# Reading a nanobody interface on a DUF4258 protein

The surface covered by this nanobody spans strands, helices and connecting loops of a bacterial DUF4258 domain-containing protein, and it offers both hydrophobic and charged side chains. All structures and binding effects here come from computed models of the complex, not from measurements.

Target sequence: MGRRDCFMTMVDSPMMEFTLSKHAEDTMREREIDFAWLVATMEAPEATELHPDDSTLIYAFRRIPEFGNRVLRVVYNQTRTPPHIVTAYFDRTAGGKL

Starting binder: DVQLVESGGGLVQPGGSLRLSCAASGFTISTYTMGWFRQAPGKEREFIGAIIRGRELKLYAVSEKGRFTISRDNSKNTLYLQMNSLRPEDTAVYYCAASRGRLFPWDPPSYDYWGQGTLVTVSS

Modelled complex:
Amino acid sequence: MGRRDCFMTMVDSPMMEFTLSKHAEDTMREREIDFAWLVATMEAPEATELHPDDSTLIYAFRRIPEFGNRVLRVVYNQTRTPPHIVTAYFDRTAGGKL
Amino acid sequence: DVQLVESGGGLVQPGGSLRLSCAASGFTISTYTMGWFRQAPGKEREFIGAIIRGRELKLYAVSEKGRFTISRDNSKNTLYLQMNSLRPEDTAVYYCAASRGRLFPWDPPSYDYWGQGTLVTVSS
Repeated sequence: MGRRDCFMTMVDSPMMEFTLSKHAEDTMREREIDFAWLVATMEAPEATELHPDDSTLIYAFRRIPEFGNRVLRVVYNQTRTPPHIVTAYFDRTAGGKL
Repeated sequence: DVQLVESGGGLVQPGGSLRLSCAASGFTISTYTMGWFRQAPGKEREFIGAIIRGRELKLYAVSEKGRFTISRDNSKNTLYLQMNSLRPEDTAVYYCAASRGRLFPWDPPSYDYWGQGTLVTVSS
């Protein structure tokens, strides 16, 4: 009975949740940013930074192989539950950071 | 033949709760992105939230402020929307939708199949 709690927990992964601002919805649509790329960036960022002017915001960065290894930046509010996505866009200046 | 049938709508008092169901036939809902939308009179169809196909990943519109919860029961091939703390502004026709893709789950054109809707009226 007790030896298998670890296995049950591992197969019962919590569902990822977040909210998306209207601005992020519009930007991703207009720029054809695949939602799967946003999800990958949130799940496994290659780098993170605090927003320089707003400590509630985090930058998450990930190279997107399907789009020429361009760096996607996701800006989200970490103080919200679930986390709130403010915007996402490809960041031409972030290549040196990764 | 794909069908989505919403049920559970009705008249509810402000502050009340309601659970909507969306029974799917002709496909397995766990292999589709499943979304909830609503449309109030004179307004465009508004995204509520979605469960992304494959693993359970949920996305919500921030406007719901945590009052609504999407879930699914794969054994019943049914999607649910639990709505709490209902307000008159939640009065709308509620639609479920299914998409083979994952591109823009907030965007109605991304969805291939739609139910006919169920009316929710929040009024004292």

Residues are numbered sequentially along each chain, without an antibody numbering scheme. Each mutant is built from the best design so far, called the current lead, and compared with it. The first lead is the starting binder, which the modelling cannot place reliably on the target.

## W106N

Adding W106N to the binder's CDR3 loop is predicted to weaken binding. A large aromatic side chain becomes a small polar one, but neither design docks reliably enough for contacts to explain the result. Trp106 stays.

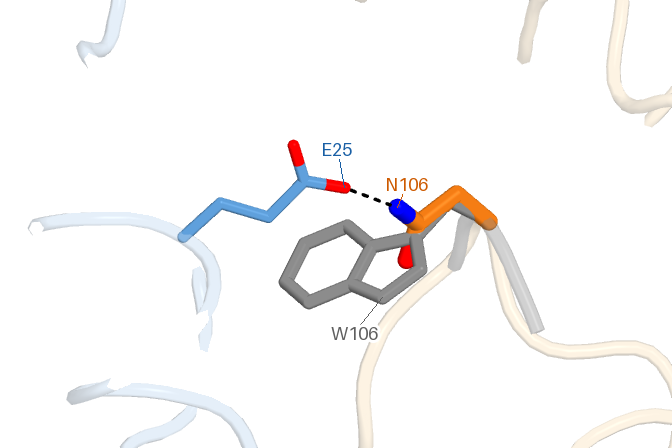
W106N near target Glu25, with the old binder laid onto the new pose, the old side chain gray, the new one orange and target residues blue. Dashes in these pictures mark polar contacts in a single prediction; the text follows the consensus of the predictions, so the two can differ.

## W106R

On this prediction, W106R would make binding weaker. Arginine retains some bulk but trades the aromatic rings for a flexible, charged group. The two mutants together suggest that tryptophan is useful here, although the placement is too uncertain to say why. The edit is dropped.

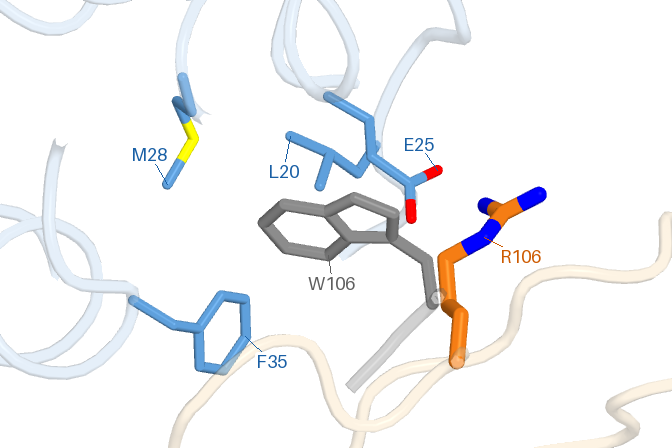
W106R with target Leu20, Glu25, Met28 and Phe35.

## E56Y

What E56Y does in the model is leave binding about where it was. This CDR2 edit exchanges a negative charge for an aromatic ring, with no dependable contacts to compare. The starting binder remains the current lead.

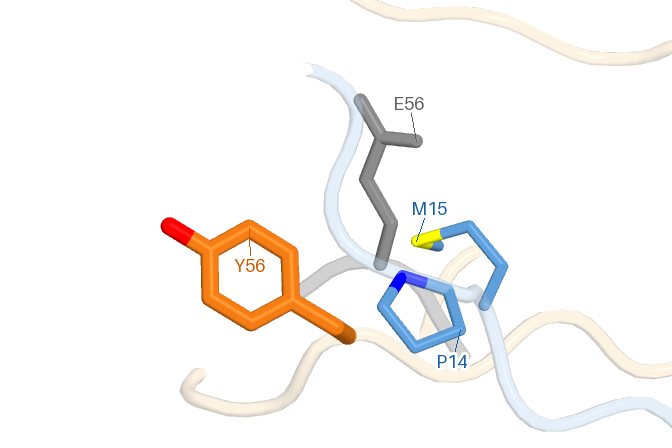
E56Y beside target Pro14 and Met15.

## I51L and D107Y

The binder with I51L and D107Y is expected to underperform the current lead. One edit reshapes a hydrophobic CDR2 side chain, and the other removes a CDR3 charge. The docking is unsettled and their effects cannot be separated. Neither is kept.

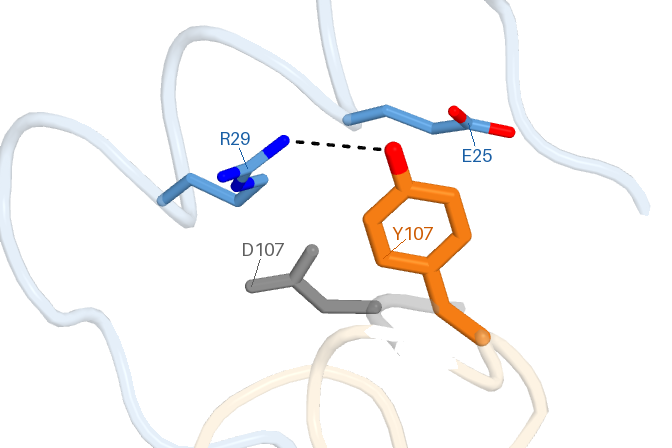
D107Y with target Glu25 and Arg29.

## D107S

Once D107S is in the sequence, predicted affinity is lower. Serine is polar but lacks aspartate's charge. Without a trustworthy complex, that difference cannot be tied to any target residue, and Asp107 stays.

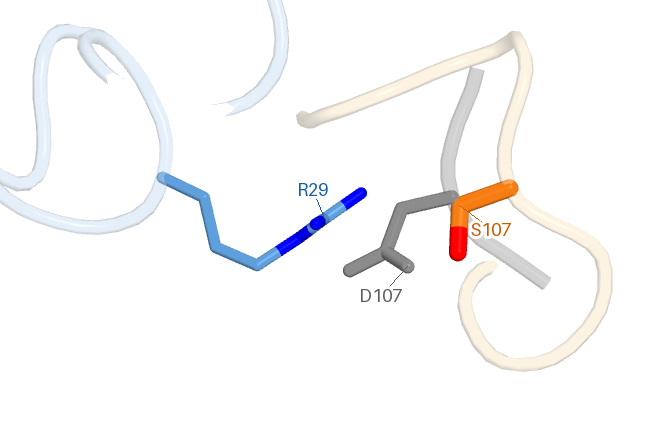
D107S beside target Arg29.

## R102T

Adding R102T should, by the model, make binding tighter. The binder now has a credible position on the target, with Thr102 in CDR3 just brushing target Asp34, Phe35 and Ala36. Such light contact suggests that the gain comes from removing a long, charged arginine that fits poorly. This mutant becomes the current lead.

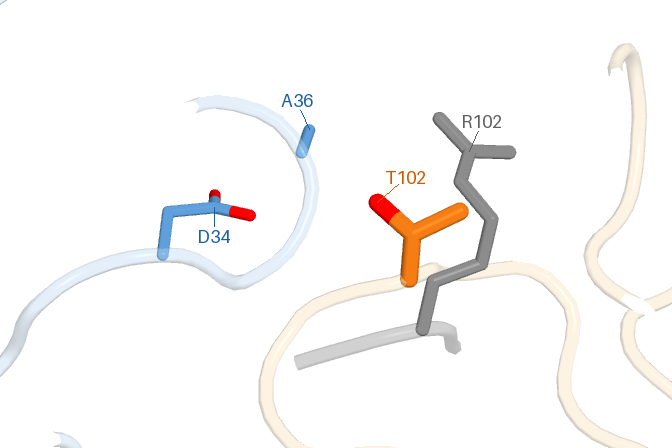
R102T with target Asp34 and Ala36.

## D107G

By this prediction, D107G would make little difference to binding. Binder Asp107 forms a salt bridge with target Arg29, whereas glycine makes no consistent contact. The bridge seems dispensable in this lead, perhaps because pairing two charges barely repays the cost of taking them out of water. Serine's penalty in the starting binder remains unexplained. The lead keeps Asp107.

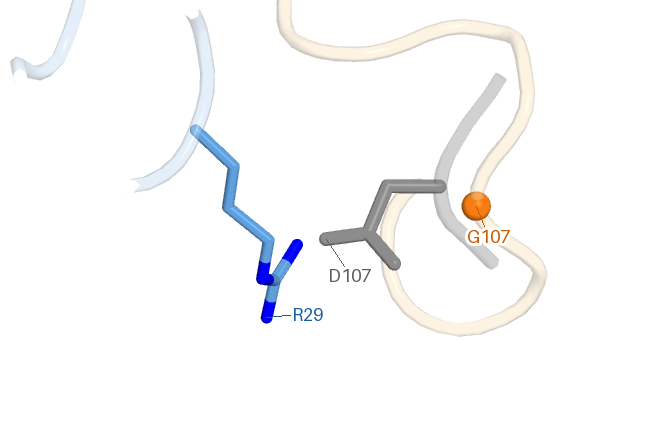
D107G next to target Arg29.

## L59Q

The predicted effect of L59Q is to reduce binding. Leu59 in CDR2 rests against target Phe18, Thr19 and Phe35, while the glutamine mutant cannot be placed with confidence. A polar amide is probably a poor substitute for leucine beside two phenyl rings, so Leu59 stays.

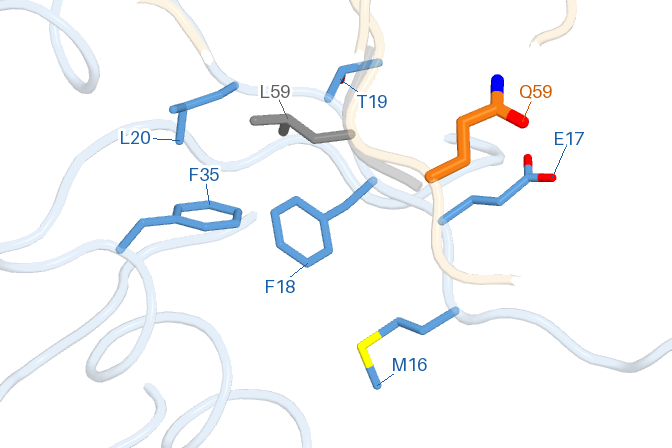
L59Q, laid onto the earlier design's pose, with target residues including Phe18, Thr19 and Phe35.

## L57K and F104N

The binder carrying L57K and F104N is predicted to fall behind the current lead. Binder Leu57 lies against target Met16, Phe18, Phe35 and Val39, and binder Phe104 against target Arg29 and Glu32. The mutant has no dependable placement. A charge in the hydrophobic patch, the missing ring, or both could be responsible. The pair is discarded.

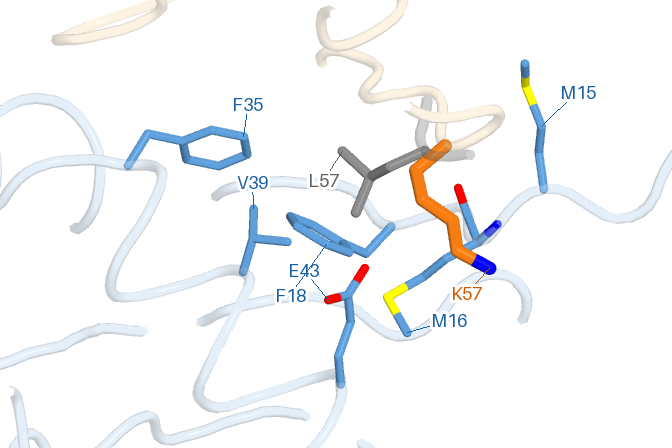
L57K, laid onto the earlier design's pose, with target residues including Met16, Phe18, Phe35 and Val39.

## L103I and P105K

With L103I and P105K in the sequence, computed affinity is far lower. Binder Leu103 leans on target Asp34 and shares a backbone hydrogen bond with target Phe35, which binder Pro105 also contacts. After the edits, the docking is uncertain. Isoleucine branches closer to the backbone, and lysine removes proline's rigidity, so either might disturb CDR3. Neither is carried forward.

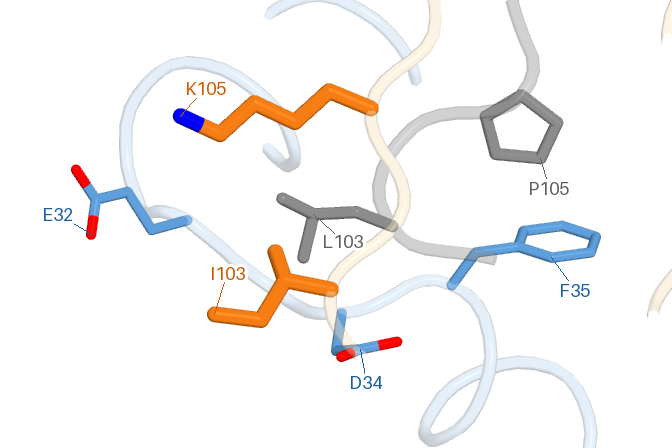
L103I and P105K with target Glu32, Asp34 and Phe35.

## L57V

Adding L57V is predicted to make binding much tighter. Binder Leu57 touches target Met16, Phe18, Phe35 and Val39, while valine retains only Phe18 and Val39. A better fit can therefore involve fewer neighbors. The shorter side chain, still hydrophobic and well suited to an extended backbone, may let CDR2 settle more comfortably. L57V joins R102T in the current lead.

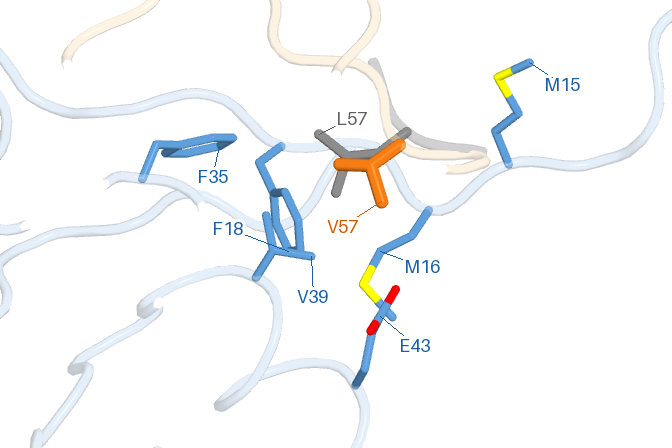
L57V among target residues including Met16, Phe18, Phe35 and Val39.

## L103S

On this prediction, L103S would leave binding much the same. Where binder Leu103 rests on target Asp34, serine hydrogen-bonds to it and also makes a backbone bond with target Phe35. Elsewhere, binder Tyr60 gains a backbone bond with target Leu20, and binder Val62 and Phe104 reach target His84 and Ile33, respectively. Binder Thr102 loses its hydrogen bond to target Asp34. The changes appear to balance, and Leu103 stays.

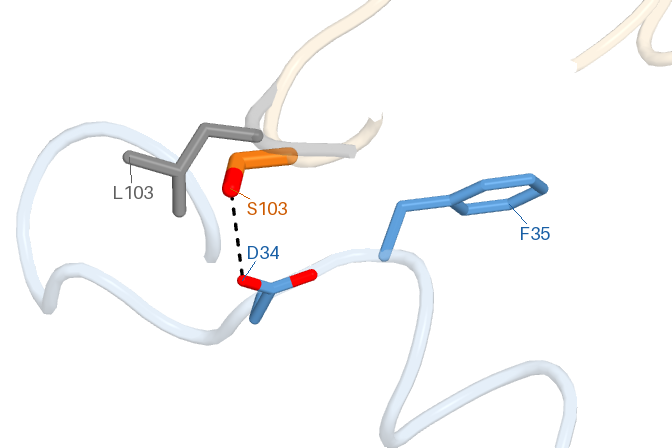
L103S with target Asp34 and Phe35.

## F104L and W106R

What F104L and W106R do together is sharply reduce predicted binding. Binder Trp106 nestles against target Leu20, Glu25, Met28 and Phe35, while binder Phe104 covers target Arg29 and Glu32. Without these aromatic side chains, no reliable complex emerges. Arginine probably suits tryptophan's largely hydrophobic surroundings poorly, consistent with W106R alone, but the share due to F104L is unknown. Both edits are dropped.

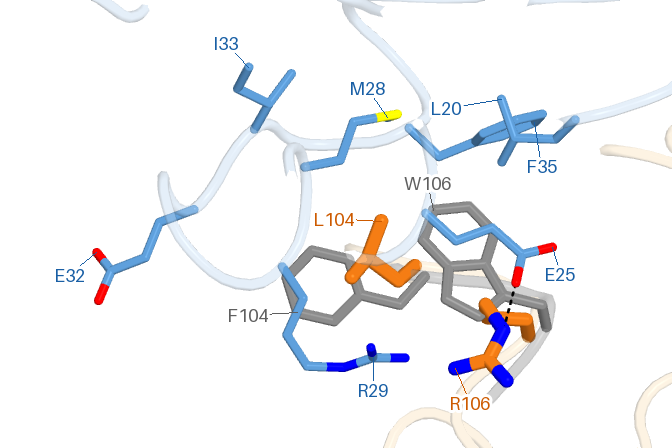
F104L and W106R with target residues including Leu20, Met28, Arg29, Glu32 and Phe35.

## D107Y

The binder with D107Y is expected to roughly match the current lead. Tyrosine replaces the salt bridge to target Arg29 with a hydrogen bond and packing against the same residue, apparently an even trade. The earlier pairing with I51L used a different lead, so this does not prove that I51L caused that decline. Asp107 is retained.

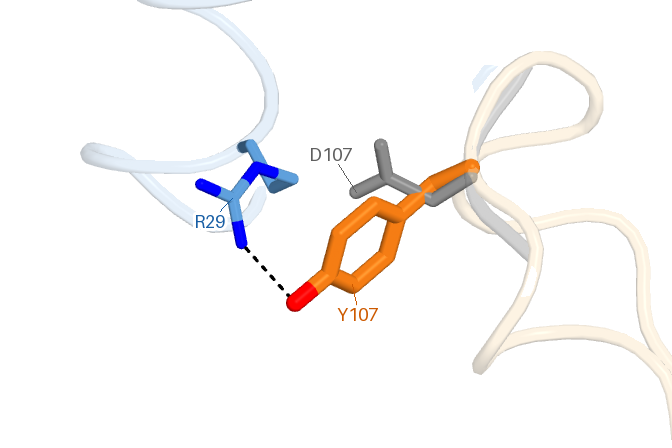
D107Y beside target Arg29.

## I52M and R55K

Once I52M and R55K are in the sequence, predicted affinity is higher. Both CDR2 positions keep their partners: Met52 touches target Phe35, and Lys55 lies along target Val39 and forms a salt bridge with target Glu43. Binder Phe104 also gains contact with target Met28. A subtle improvement in fit is plausible, but neither edit can be credited alone. Both enter the current lead.

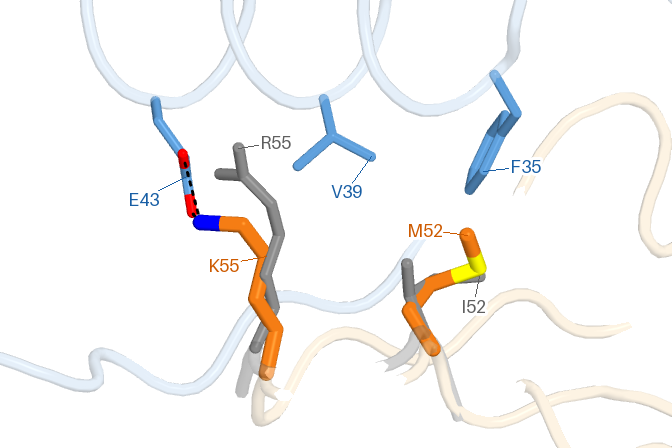
I52M and R55K with target Phe35, Val39 and Glu43.

## T102I and P105M

Adding T102I and P105M is expected to make binding much weaker. Isoleucine keeps threonine's contact with target Ala36 but has no hydroxyl to bond with target Asp34. Methionine, like proline, touches target Phe35. Binder Met52 gains target Ala36, while binder Phe104 loses target Met28. The missing hydrogen bond or a looser loop could explain the decline, and the lead is unchanged.

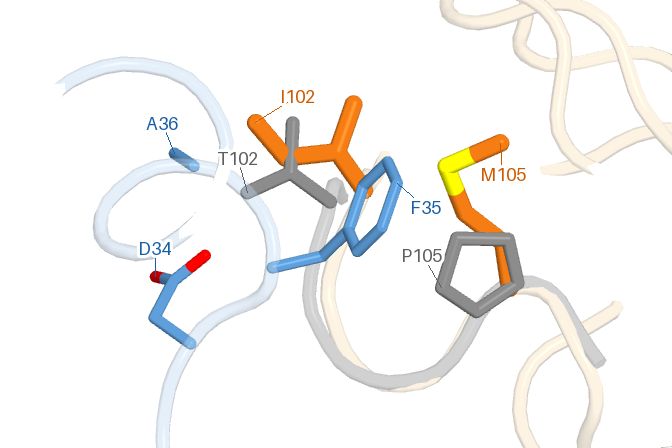
T102I and P105M with target Asp34, Phe35 and Ala36.

## P105S

According to this prediction, P105S would weaken binding greatly. Binder Pro105 sits against target Phe35, which serine only grazes, and binder Leu103 loses its backbone hydrogen bond to that residue. This single edit suggests that proline does two jobs: it provides a nonpolar surface and holds the nearby backbone in position. Pro105 stays.

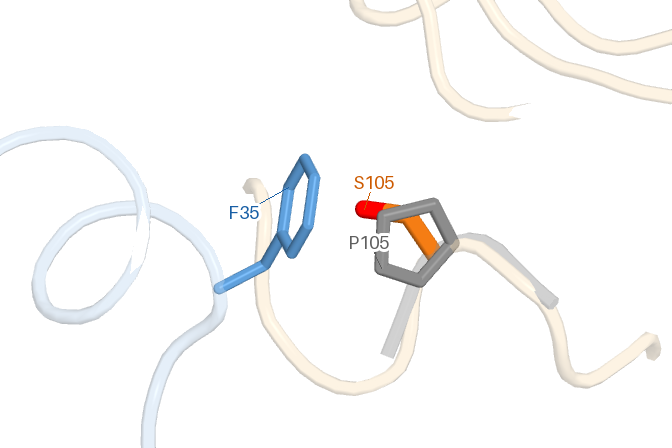
P105S beside target Phe35.

## K55N and F104E

The modelled effect of K55N and F104E is to reduce binding. Asparagine gives up binder Lys55's contacts with target Val39 and Glu43. Glutamate keeps binder Phe104's contact with target Arg29 and adds a salt bridge there, but loses target Met28 and Glu32. The backbone bond between binder Glu56 and target Met16 also disappears. The new charge pair seems insufficient to cover these losses, and neither edit is kept.

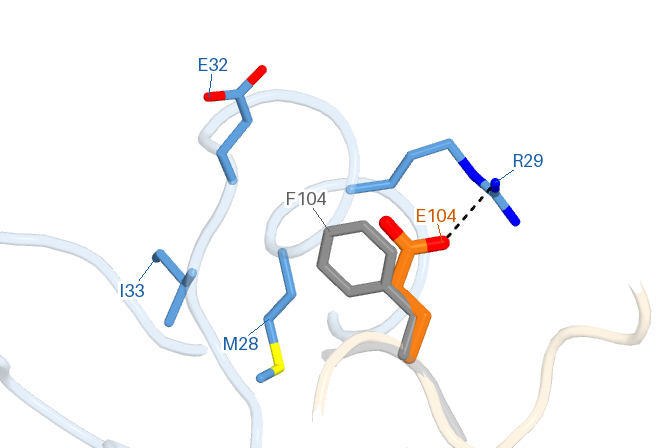
F104E with target Met28, Arg29, Glu32 and Ile33.

## T102Y and P105I

The binder with T102Y and P105I is predicted to fall far short of the current lead. The new side chains still touch target Ala36 and Phe35, respectively, and binder Met52 gains target Val39. However, binder position 102 loses its hydrogen bond to target Asp34, as does the Leu103 backbone to target Phe35. The resemblance to P105S points toward proline's removal, though tyrosine may contribute. The pair is discarded.

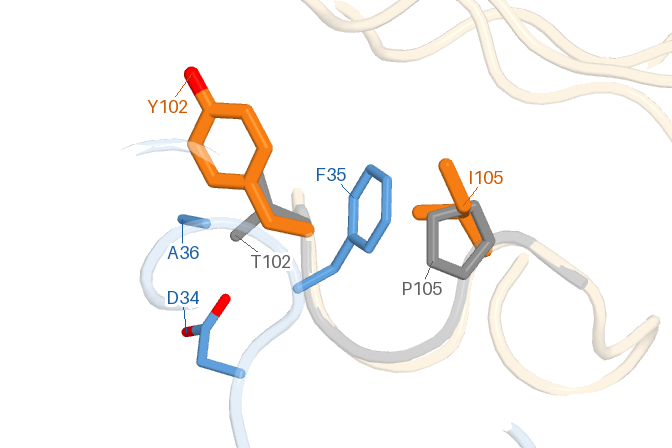
T102Y and P105I with target Asp34, Phe35 and Ala36.

## The final design: I52M, R55K, L57V and R102T

The best design in the series carries I52M, R55K, L57V and R102T. It has a confidently modelled interface and is predicted to bind far better than the starting binder.

Final binder: DVQLVESGGGLVQPGGSLRLSCAASGFTISTYTMGWFRQAPGKEREFIGAIMRGKEVKLYAVSEKGRFTISRDNSKNTLYLQMNSLRPEDTAVYYCAASRGTLFPWDPPSYDYWGQGTLVTVSS

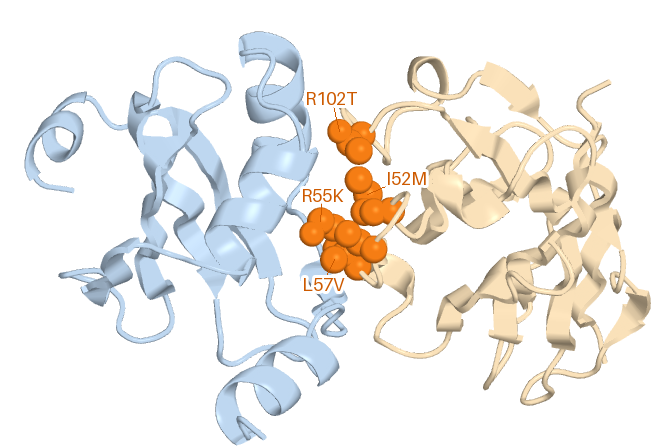
The whole final complex, with the target pale blue, the binder pale orange and side chains that differ from the start as orange spheres.

## What this target wants from a binder

The predictions favor hydrophobic side chains gathered around target Phe35, supplied by binder Met52, Leu59, Pro105 and Trp106. Alongside them, the backbones of binder Glu56, Lys58 and Tyr60 hydrogen-bond to the target strand containing Met16 and Phe18.

In CDR2, the models prefer a compact valine at 57 and a nonpolar leucine at 59. Methionine at 52 and lysine at 55 are favored as a pair, with the long, positive lysine reaching target Glu43.

In CDR3, they favor a small threonine at 102 that can bond to target Asp34, proline at 105 and tryptophan at 106. Phenylalanine is the safest choice at 104, although its replacements all come with a second edit. There is more freedom at 103, which accepts serine, and at 107, which accepts glycine or tyrosine in leads carrying Thr102.

The predictions argue against arginine at 102, polar replacements for Leu59 or Trp106, and especially the loss of Pro105, since every mutant lacking that proline fares far worse than its lead.